# Reshaping a nanobody against a bacterial transposase

The surface this nanobody covers on its target, a bacterial transposase, is built from a few strands and the helices beside them. It mixes hydrophobic side chains with charged ones, most of them acidic.

The target sequence: MTRPRSELVSPADTPYYHCVCRCVRRAFLCGEDRFTNTDYSHRKQWVLERLALLGEVFTIELCAYAVMSNHYHLVVHLNPKRAESLSDTEVAERWAKLFTWPIMVGRYLAGKLTTDAEKQVAIDIIQQWRERLSDISWYMRCLNEHIARKANEEDKCKGRFWEGRFKSQAILDEAGLLACMTYVDLNPLRAGVVDTPEQSVDVSIH

The starting nanobody: QVQLQESGGGLVQAGGSLRLSCAASGNVFNIYVMGWYRQAPGKEREFVAAITRSGRTGYADSVKGRFTISRDNAKNTVYLQMNSLKPEDTAVYYCASNARLYWGQGTQVTVSS

Folding the sequences together gives this model.
Amino acid sequence: MTRPRSELVSPADTPYYHCVCRCVRRAFLCGEDRFTNTDYSHRKQWVLERLALLGEVFTIELCAYAVMSNHYHLVVHLNPKRAESLSDTEVAERWAKLFTWPIMVGRYLAGKLTTDAEKQVAIDIIQQWRERLSDISWYMRCLNEHIARKANEEDKCKGRFWEGRFKSQAILDEAGLLACMTYVDLNPLRAGVVDTPEQSVDVSIH
Amino acid sequence: QVQLQESGGGLVQAGGSLRLSCAASGNVFNIYVMGWYRQAPGKEREFVAAITRSGRTGYADSVKGRFTISRDNAKNTVYLQMNSLKPEDTAVYYCASNARLYWGQGTQVTVSS
């Protein structure tokens, strides 16, 4: 006998998440390495620019972030209902900001497919993308792979940048969300990152 | 991209009130939480208040009971009603959205004794 899903409260079923991802020990995400006199502060801008782009693509709403020298925190709200409300064209246009369309999808949206079988292939692809737009694992992959690629190119390095998979914790309700956001907002100040208004006017003060 | 425009700052005597506004434009459908932050000269920027799309609110301890955040989703505008103002509330007040990816230009609030 299985209980109805609505009677079981599981952290995996909430729309609120706190995510953490950590660099390997010899890598810097941002800030100054005073031992080698190398400044990685520009890498914070890579993270922020990527988060802004992901906000235009995904139906995942960023609630808080902190970017530190060797890790970052995100707090997010997943919005699968928004993804379901998007047209096929809207889904494909969002996806195109990160990936190239298969030819079949381009032809479908241009009205150039003639058979129901071809149309269904394109529809199934777009539906797969629609599901990914609210998928936290896809979101985090698009962030982490982008940053790792840029850092490895800059460092002329082939090794891992991230220590492992991101860690996530479900947040049960909006009160917990607001509490977690407040904690995350304070974390960069405690990590000793430079925190002047001029450095943070267009981006978060973290 | 989101653009934020604050208004309503100014000079007020201690014990007085001000109401700040922040209008959001651009991709406003991705905004779940909006908030207010403030920065006094020589101090670090600090959290003041936040509000979710559904109207749930949170406040810093230093402003609880004196400040009220509210939101008009139809206008994509957030308000901060500041009552019983004290000289220590003097700061530039900033609106923020999308986890502080986007900031307004700030509005000066000065509370004289």
């Amino acid at each position: 006998m299985t209980r109805p899903r609505s009677e079981l409260v599981s952290p995996a079923d909430t729309p609120y998440y706190h995510c953490v991802c950590r660099c390997v020990r010899r890598a810097f995400l941002c800030g100054e390495d005073r031992f080698t006199n190398t400044d990685y502060s520009h890498r914070k801008q890579w993270v922020l620019e990527r988060l802004a782009l992901l906000g235009e693509v995904f139906t995942i709403e960023l609630c808080a972030y902190a970017v530190m020298s060797n890790h970052y925190h995100l707090v997010v709200h997943l919005n699968p209902k928004r993804a379901e409300s998007l047209s096929d064209t809207e889904v494909a246009e969002r996806w195109a900001k990160l990936f190239t369309w298969p030819i079949m999808v381009g032809r479908y949206l241009a009205g150039k497919l003639t058979t129901d079988a071809e149309k269904q292939v394109a529809i199934d692809i777009i539906q797969q993308w629609r599901e990914r737009l609210s998928d936290i694992s896809w979101y985090m992959r698009c962030l982490n792979e982008h940053i790792a690629r840029k850092a490895n190119e800059e460092d002329k390095c082939k090794g891992r940048f991230w220590e492992g998979r991101f860690k996530s914790q479900a947040i049960l309700d909006e009160a917990g969300l607001l509490a977690c956001m407040t904690y995350v907002d304070l974390n960069p100040l405690r990590a000793g990152v430079v925190d002047t208004p001029e450095q943070s006017v267009d981006v978060s003060i973290h | 991209q989101v653009q934020l425009q604050e208004s309503g700052g100014g000079l007020v005597q201690a014990g007085g009130s001000l109401r700040l506004s922040c209008a959001a434009s651009g991709n406003v459908f991705n905004i779940y939480v909006m908030g207010w932050y403030r920065q006094a000269p020589g101090k670090e920027r600090e959290f003041v208040a936040a509000i979710t799309r559904s109207g749930r609110t949170g406040y810093a301890d230093s402003v609880k009971g004196r400040f009220t955040i509210s939101r008009d989703n139809a206008k994509n505008t957030v308000y901060l009603q500041m009552n019983s103002l004290k000289p220590e509330d003097t700061a530039v007040y900033y609106c923020a959205s999308n986890a502080r990816l986007y900031w307004g230009q700030g509005t000066q609030v000065t509370v004289s004794s």

Structures and effects on binding here all come from prediction, and none has been measured. Residues are numbered sequentially along each chain, without an antibody numbering scheme. Each candidate makes one or two swaps in the nanobody and is compared with the parent sequence, the best design up to that point.

## Arginine 56 to valine

Arg56, in CDR2, rests against the target's Glu174 and Leu178. In silico, the valine variant's affinity improves, and it becomes the parent sequence. Valine keeps both contacts, probably at a lower cost than holding a long, flexible arginine still.

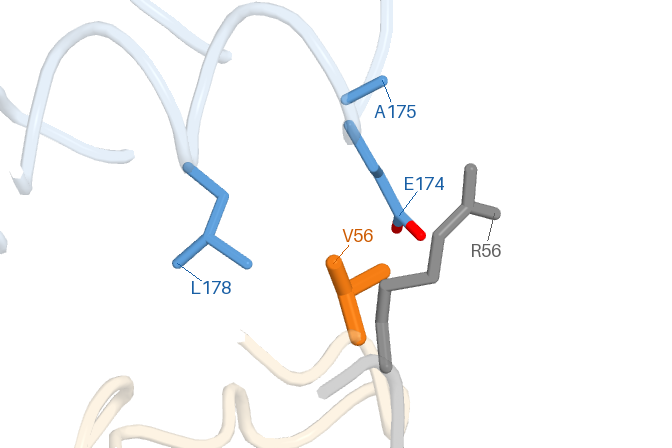
Arginine 56 to valine near target Glu174 and Leu178, with the old side chain gray, the new one orange and the target's residues blue. These views use one predicted model apiece and draw its polar contacts as dashes; a bond that most other predictions lack is treated as absent in the text.

## Valine 33 to isoleucine, tyrosine 102 to phenylalanine

Val33, in CDR1, sits against target Cys63 and Met181, while Tyr102, in CDR3, grazes target Ala52 and Glu56. These swaps produce weaker predicted binding. Ile33 keeps the same partners and Phe102 settles onto Ala52, so the contacts don't explain the decline.

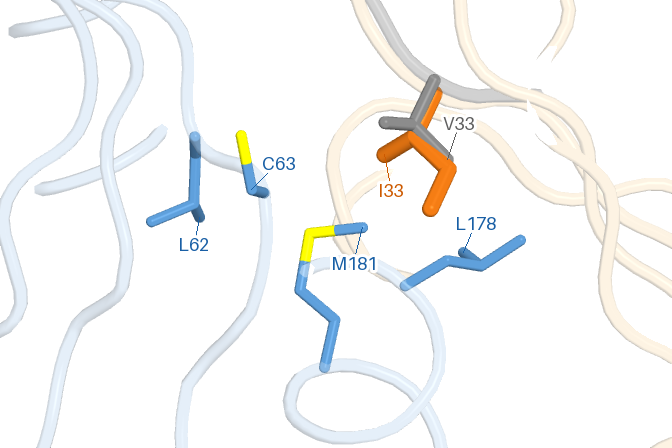
Valine 33 to isoleucine beside target Cys63 and Met181.

## Arginine 53 to phenylalanine, leucine 101 to asparagine

Arg53, in CDR2, forms a salt bridge with target Glu61. Leu101, in CDR3, nestles among target Leu48, Leu51, Ala52, Leu62 and Tyr65. Compared with the parent sequence, this candidate is modelled to bind far more loosely, and no reliable docking emerges. Losing a charge pair or putting an amide into a greasy pocket could each be responsible.

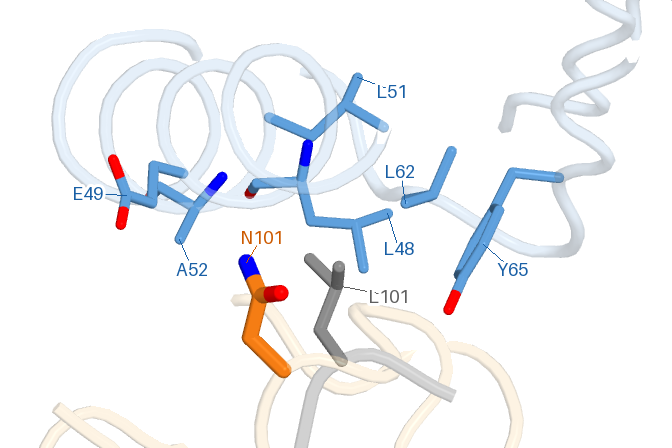
Leucine 101 to asparagine, overlaid on the parent's pose, among target Leu48, Leu51, Ala52, Leu62 and Tyr65.

## Tyrosine 32 to tryptophan, valine 56 to aspartate

Tyr32, in CDR1, hydrogen-bonds to target Tyr16 and lies against Glu61, Cys63 and His77. Val56 touches target Glu174 and Leu178. The predicted call: much worse. Trp32 keeps the hydrogen bond but leaves Cys63, and Asp56 puts a negative charge beside Glu174, a plausible source of repulsion. The nanobody shifts, its Arg53 losing the salt bridge and its Leu101 losing target Ala52.

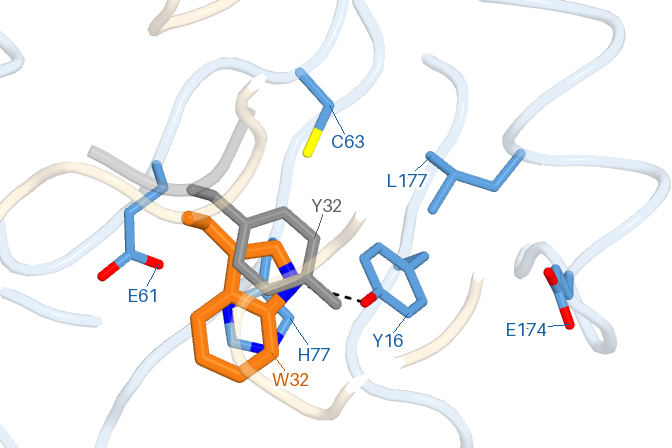
Tyrosine 32 to tryptophan near target Tyr16, Glu61, Cys63 and His77.

## Valine 33 to leucine

Val33 lies against target Cys63 and Met181. Introduced alone, leucine severely impairs predicted binding. It reaches the same residues, but the nanobody's Leu101 loses target Ala52. The longer side chain may fit poorly enough to disturb CDR3.

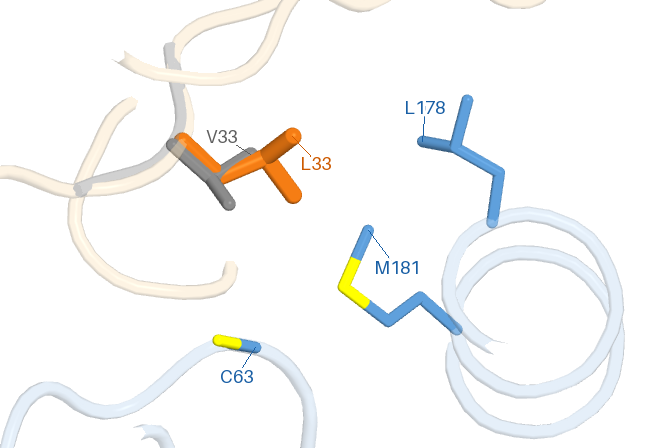
Valine 33 to leucine near target Cys63, Leu178 and Met181.

## Threonine 57 to tryptophan, tyrosine 102 to alanine

Thr57, in CDR2, only brushes target Leu178, and Tyr102 does the same with target Ala52 and Glu56. Computed affinity falls sharply. Trp57 gains little, and Ala102 has no lasting contact. The nanobody moves, with its Arg100 no longer packed against target Asp185 and its Leu101 off target Ala52. Tyr102 may brace CDR3, though either swap could be the cause.

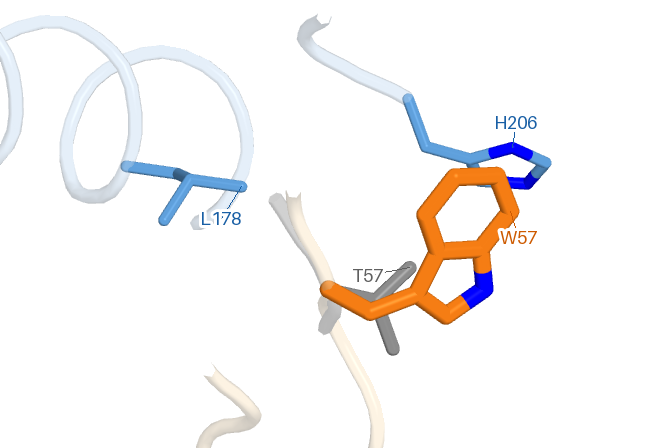
Threonine 57 to tryptophan near target Leu178 and His206.

## Threonine 52 to leucine, serine 54 to threonine

In the parent's CDR2, Thr52 skims target Leu177 and Ser54 hydrogen-bonds to target Glu174. What this pair produces is tighter predicted binding, and both swaps carry forward. Leu52 lies against Glu174, Leu177 and Leu178, while Thr54 keeps the hydrogen bond and adds packing. The nanobody's Val56 gives up Leu178, but fuller coverage of this helix probably outweighs that.

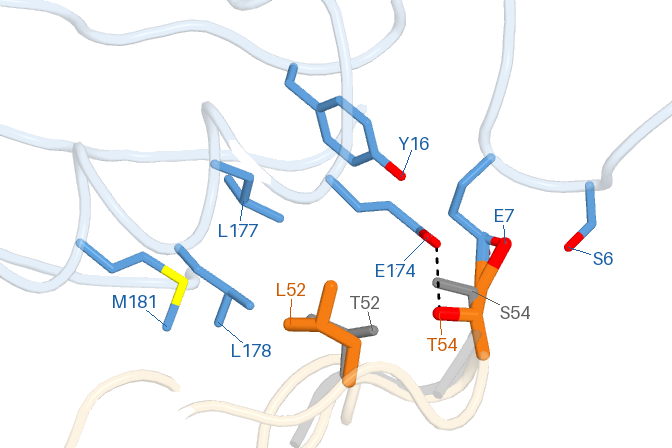
Threonine 52 to leucine and serine 54 to threonine near target Glu174, Leu177 and Leu178.

## Phenylalanine 29 to valine, leucine 52 to phenylalanine

Phe29, in CDR1, makes glancing contact with target Glu61 and Arg82, and Leu52 covers target Glu174, Leu177 and Leu178. The candidate is expected to bind far more loosely than its parent. Val29 meets Arg82, the nanobody's Asn30 hydrogen-bonds to it, and Phe52 trades Glu174 for Met181. The pose shifts, perhaps to accommodate the ring, but the contacts give no clear cause.

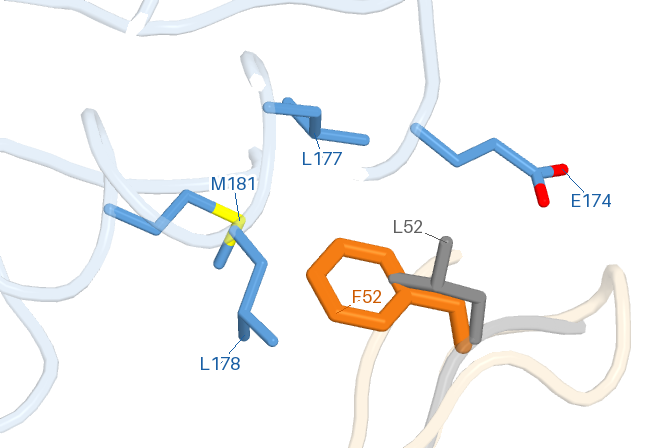
Leucine 52 to phenylalanine near target Glu174, Leu177, Leu178 and Met181.

## Phenylalanine 29 to aspartate, alanine 99 to glycine

Phe29 grazes target Glu61 and Arg82, while Ala99, in CDR3, lies along the target strand from Leu62 to Tyr65. The predicted call: better, and this becomes the parent sequence. Asp29 forms a salt bridge with Arg82, and Gly99 touches the strand only lightly. The nanobody resettles, bringing its Tyr32 onto target Leu177. The new charge pair, the extra room beside the strand, or both may help.

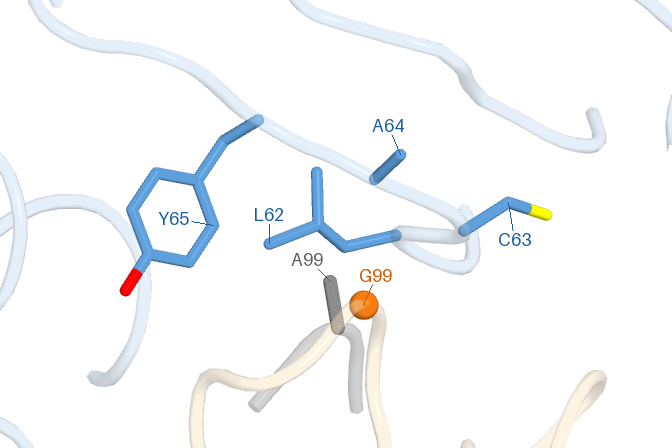
Alanine 99 to glycine beside target Leu62, Cys63, Ala64 and Tyr65.

## Asparagine 30 to aspartate, leucine 101 to aspartate

Asn30, in CDR1, hydrogen-bonds to the backbone of target Gly55, and Leu101 fills the hydrophobic pocket. Together, the swaps badly impair predicted binding and leave no dependable pose. Burying a charge is costly, and aspartate lacks asparagine's hydrogen-bond donor, so both are suspects.

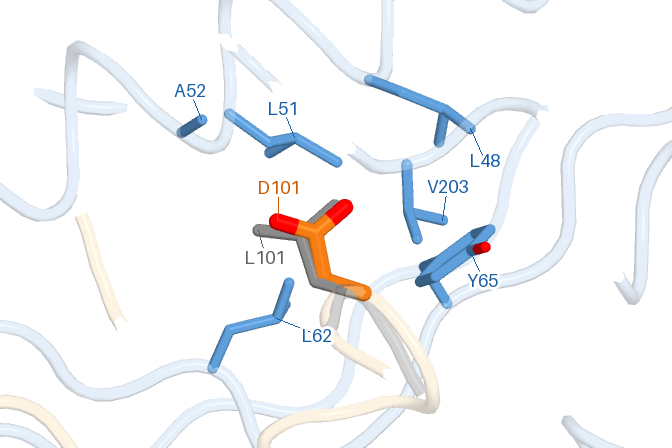
Leucine 101 to aspartate, overlaid on the parent's pose, among target Leu48, Leu51, Ala52, Leu62 and Tyr65.

## Asparagine 30 to glutamine, valine 56 to asparagine

Asn30 bonds to target Gly55, and Val56 touches target Glu174. In silico, affinity is on par with the parent sequence, which stays. Gln30 hydrogen-bonds to target Glu56 instead, Asn56 bonds to Glu174, and the nanobody's Gly99 gains a backbone bond with target Cys63. These bonds may merely replace ones made with water.

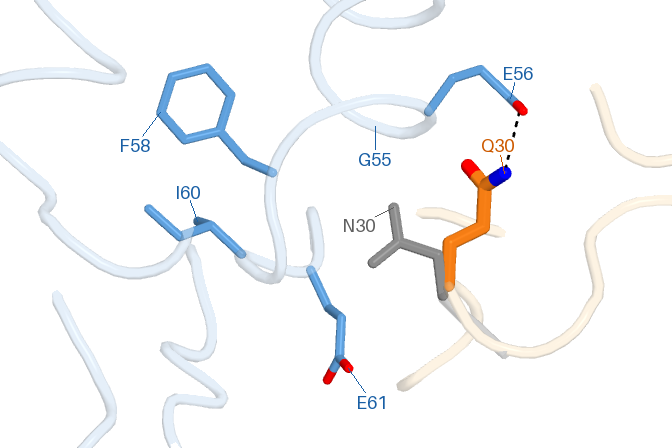
Asparagine 30 to glutamine near target Gly55 and Glu56.

## Asparagine 27 to histidine, leucine 101 to tryptophan

Asn27, in CDR1, hydrogen-bonds to target Glu56, and Leu101 occupies its pocket. The result is much weaker predicted binding. His27 finds no steady partner, and the nanobody's Gln1 also lets go of Glu56, although its Gly99 gains a backbone bond with target Cys63. Trp101 touches the same residues as leucine. Crowding in the pocket or the lost bonds could account for the drop.

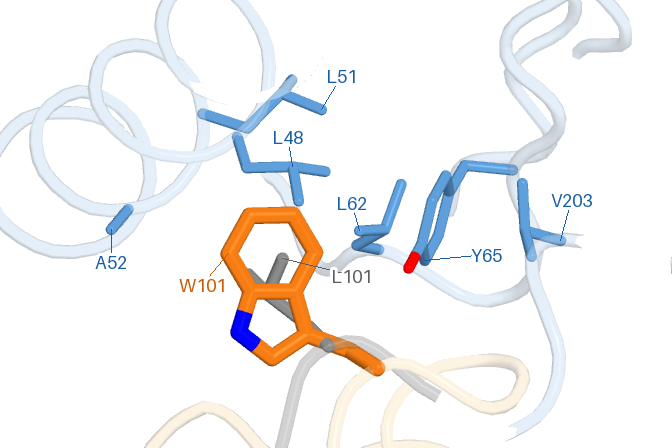
Leucine 101 to tryptophan among target Leu48, Leu51, Ala52, Leu62 and Tyr65.

## Valine 33 to tyrosine

Val33 contacts target Cys63 and Met181. Compared with the parent sequence, tyrosine gives looser modelled binding. It keeps Met181 but loses Cys63, while the nanobody's Asp29 packs closer to target Arg82. The spot seems shaped for valine, though size cannot be everything, since leucine caused a larger drop in its parent.

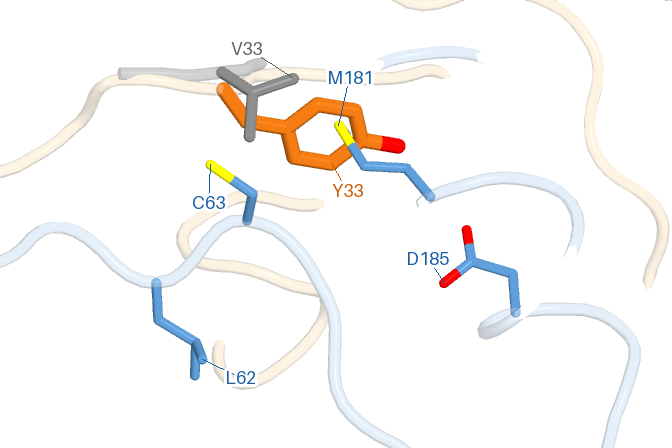
Valine 33 to tyrosine near target Cys63, Met181 and Asp185.

## Aspartate 29 to glutamine

Asp29 holds the salt bridge with target Arg82. The predicted call: no real difference, so aspartate stays. Gln29 loses the bridge and only brushes target Glu61 and Arg94. The bridge therefore looks dispensable, and the earlier gain may owe more to Gly99 or to removing phenylalanine.

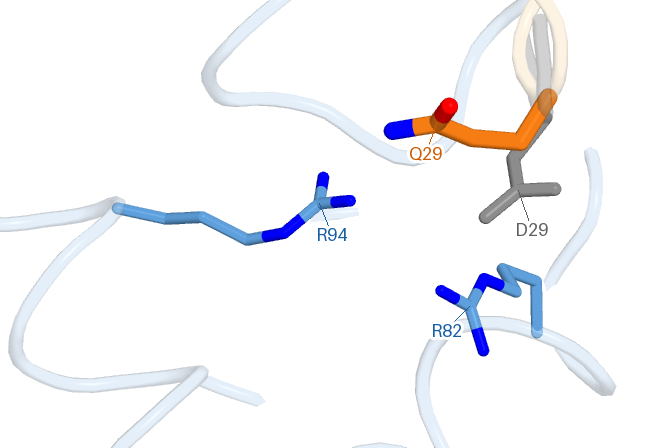
Aspartate 29 to glutamine near target Arg82 and Arg94.

## Tyrosine 32 to leucine, threonine 54 to arginine

Tyr32 bonds to target Tyr16 and touches Glu61, Cys63, His77 and Leu177, while Thr54 bonds to target Glu174. These swaps impair predicted binding. Leu32 loses Tyr16 and Leu177, and Arg54 lies against Glu174 without forming a salt bridge. The nanobody's Val56 regains target Leu178, which apparently cannot make up for the lost hydrogen bonds.

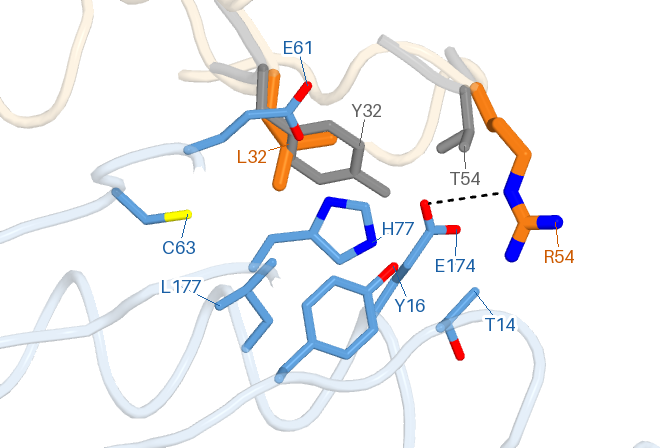
Tyrosine 32 to leucine and threonine 54 to arginine near target Tyr16, His77 and Glu174.

## Tyrosine 32 to glutamate, tyrosine 102 to methionine

Tyr32 spans the patch around target Tyr16 and Glu61, and Tyr102 grazes target Ala52. Computed affinity declines steeply. Glu32 hydrogen-bonds to target Tyr16 and His77 but brings its charge close to Glu61, which loses its salt bridge to the nanobody's Arg53. Repulsion is a likely factor, though Met102, with no stable contact, may contribute.

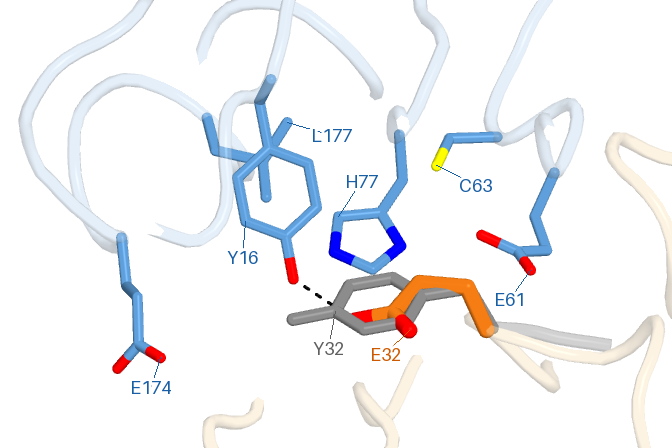
Tyrosine 32 to glutamate near target Tyr16, Glu61 and His77.

## Alanine 50 to methionine, threonine 54 to tyrosine

Ala50, in CDR2, just reaches target Leu178, and Thr54 bonds to target Glu174. This pair leaves predicted binding about unaltered and is not kept. Met50 packs against Leu178, and Tyr54 holds Glu174 through a backbone hydrogen bond. As the nanobody shifts, its Tyr32 gains target Glu174 and its Leu52 gains target Met181, but its framework Tyr37 loses a bond to target Asp185. Gains and losses seem to cancel.

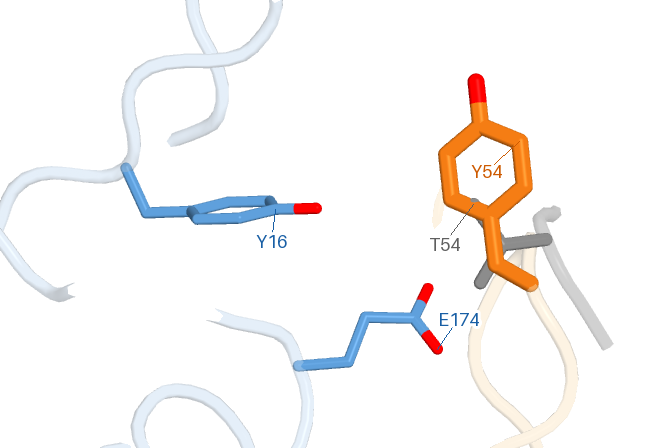
Threonine 54 to tyrosine near target Tyr16 and Glu174.

## Tyrosine 32 to tryptophan

Tyr32 bonds to target Tyr16 and touches Glu61, Cys63, His77 and Leu177. Tryptophan alone gives roughly equivalent modelled binding, so tyrosine remains. Trp32 keeps all those partners except Leu177, though the nanobody's Arg53 loses its salt bridge. This points to Asp56 as the main problem in the earlier pairing with tryptophan, although the parent sequence has changed since.

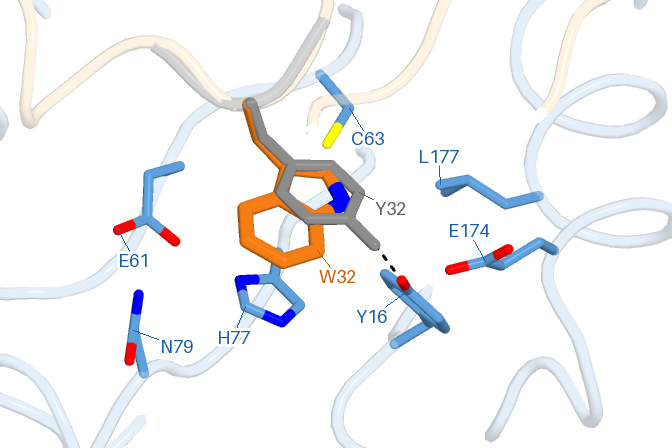
Tyrosine 32 to tryptophan near target Tyr16, Glu61, Cys63, His77 and Leu177.

## The resulting nanobody

The best design overall: QVQLQESGGGLVQAGGSLRLSCAASGNVDNIYVMGWYRQAPGKEREFVAAILRTGVTGYADSVKGRFTISRDNAKNTVYLQMNSLKPEDTAVYYCASNGRLYWGQGTQVTVSS

It carries phenylalanine 29 to aspartate, threonine 52 to leucine, serine 54 to threonine, arginine 56 to valine and alanine 99 to glycine. It is predicted to bind far better than the starting nanobody, with a confidently modelled interface.

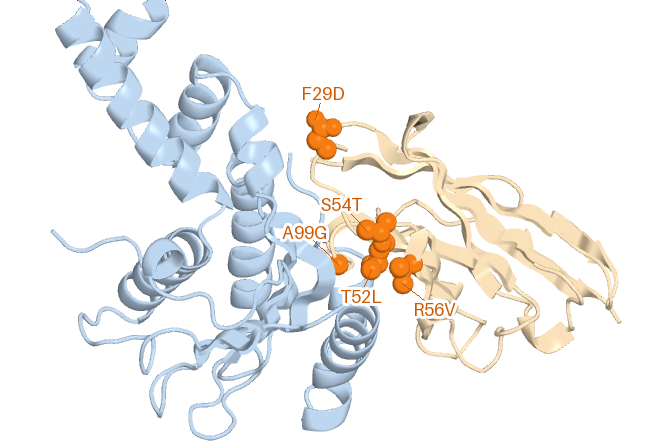
The final complex, with the target pale blue, the nanobody pale orange and the side chains that differ from the start as orange spheres.

## What this target wants

The predictions favor a hydrophobic core of well-fitted side chains. That means leucine at nanobody position 101, in the pocket around target Leu48, Leu62 and Tyr65, and valine at 33, against target Cys63 and Met181. At 32, they favor an aromatic ring able to hydrogen-bond to target Tyr16. Along the target helix bearing Glu174, Leu177 and Leu178, they favor leucine at 52, a hydrogen-bonding residue at 54 and a compact, uncharged one at 56.

Polar contacts complete the interface. The nanobody's Gln1, Asn27 and Asn30 hold target Gly55 and Glu56, and its Tyr37 and Arg100 hold target Asp185. Glycine at 99 accompanies a predicted gain, while the salt bridges from positions 29 and 53 can each be lost at little apparent cost.

The predictions disfavor enlarging position 33 and placing negative charge near target Glu61 or Glu174. Every replacement of the nanobody's Leu101 or Tyr102 also comes with weaker predicted binding, though always alongside a second swap, so the case for keeping them is less direct.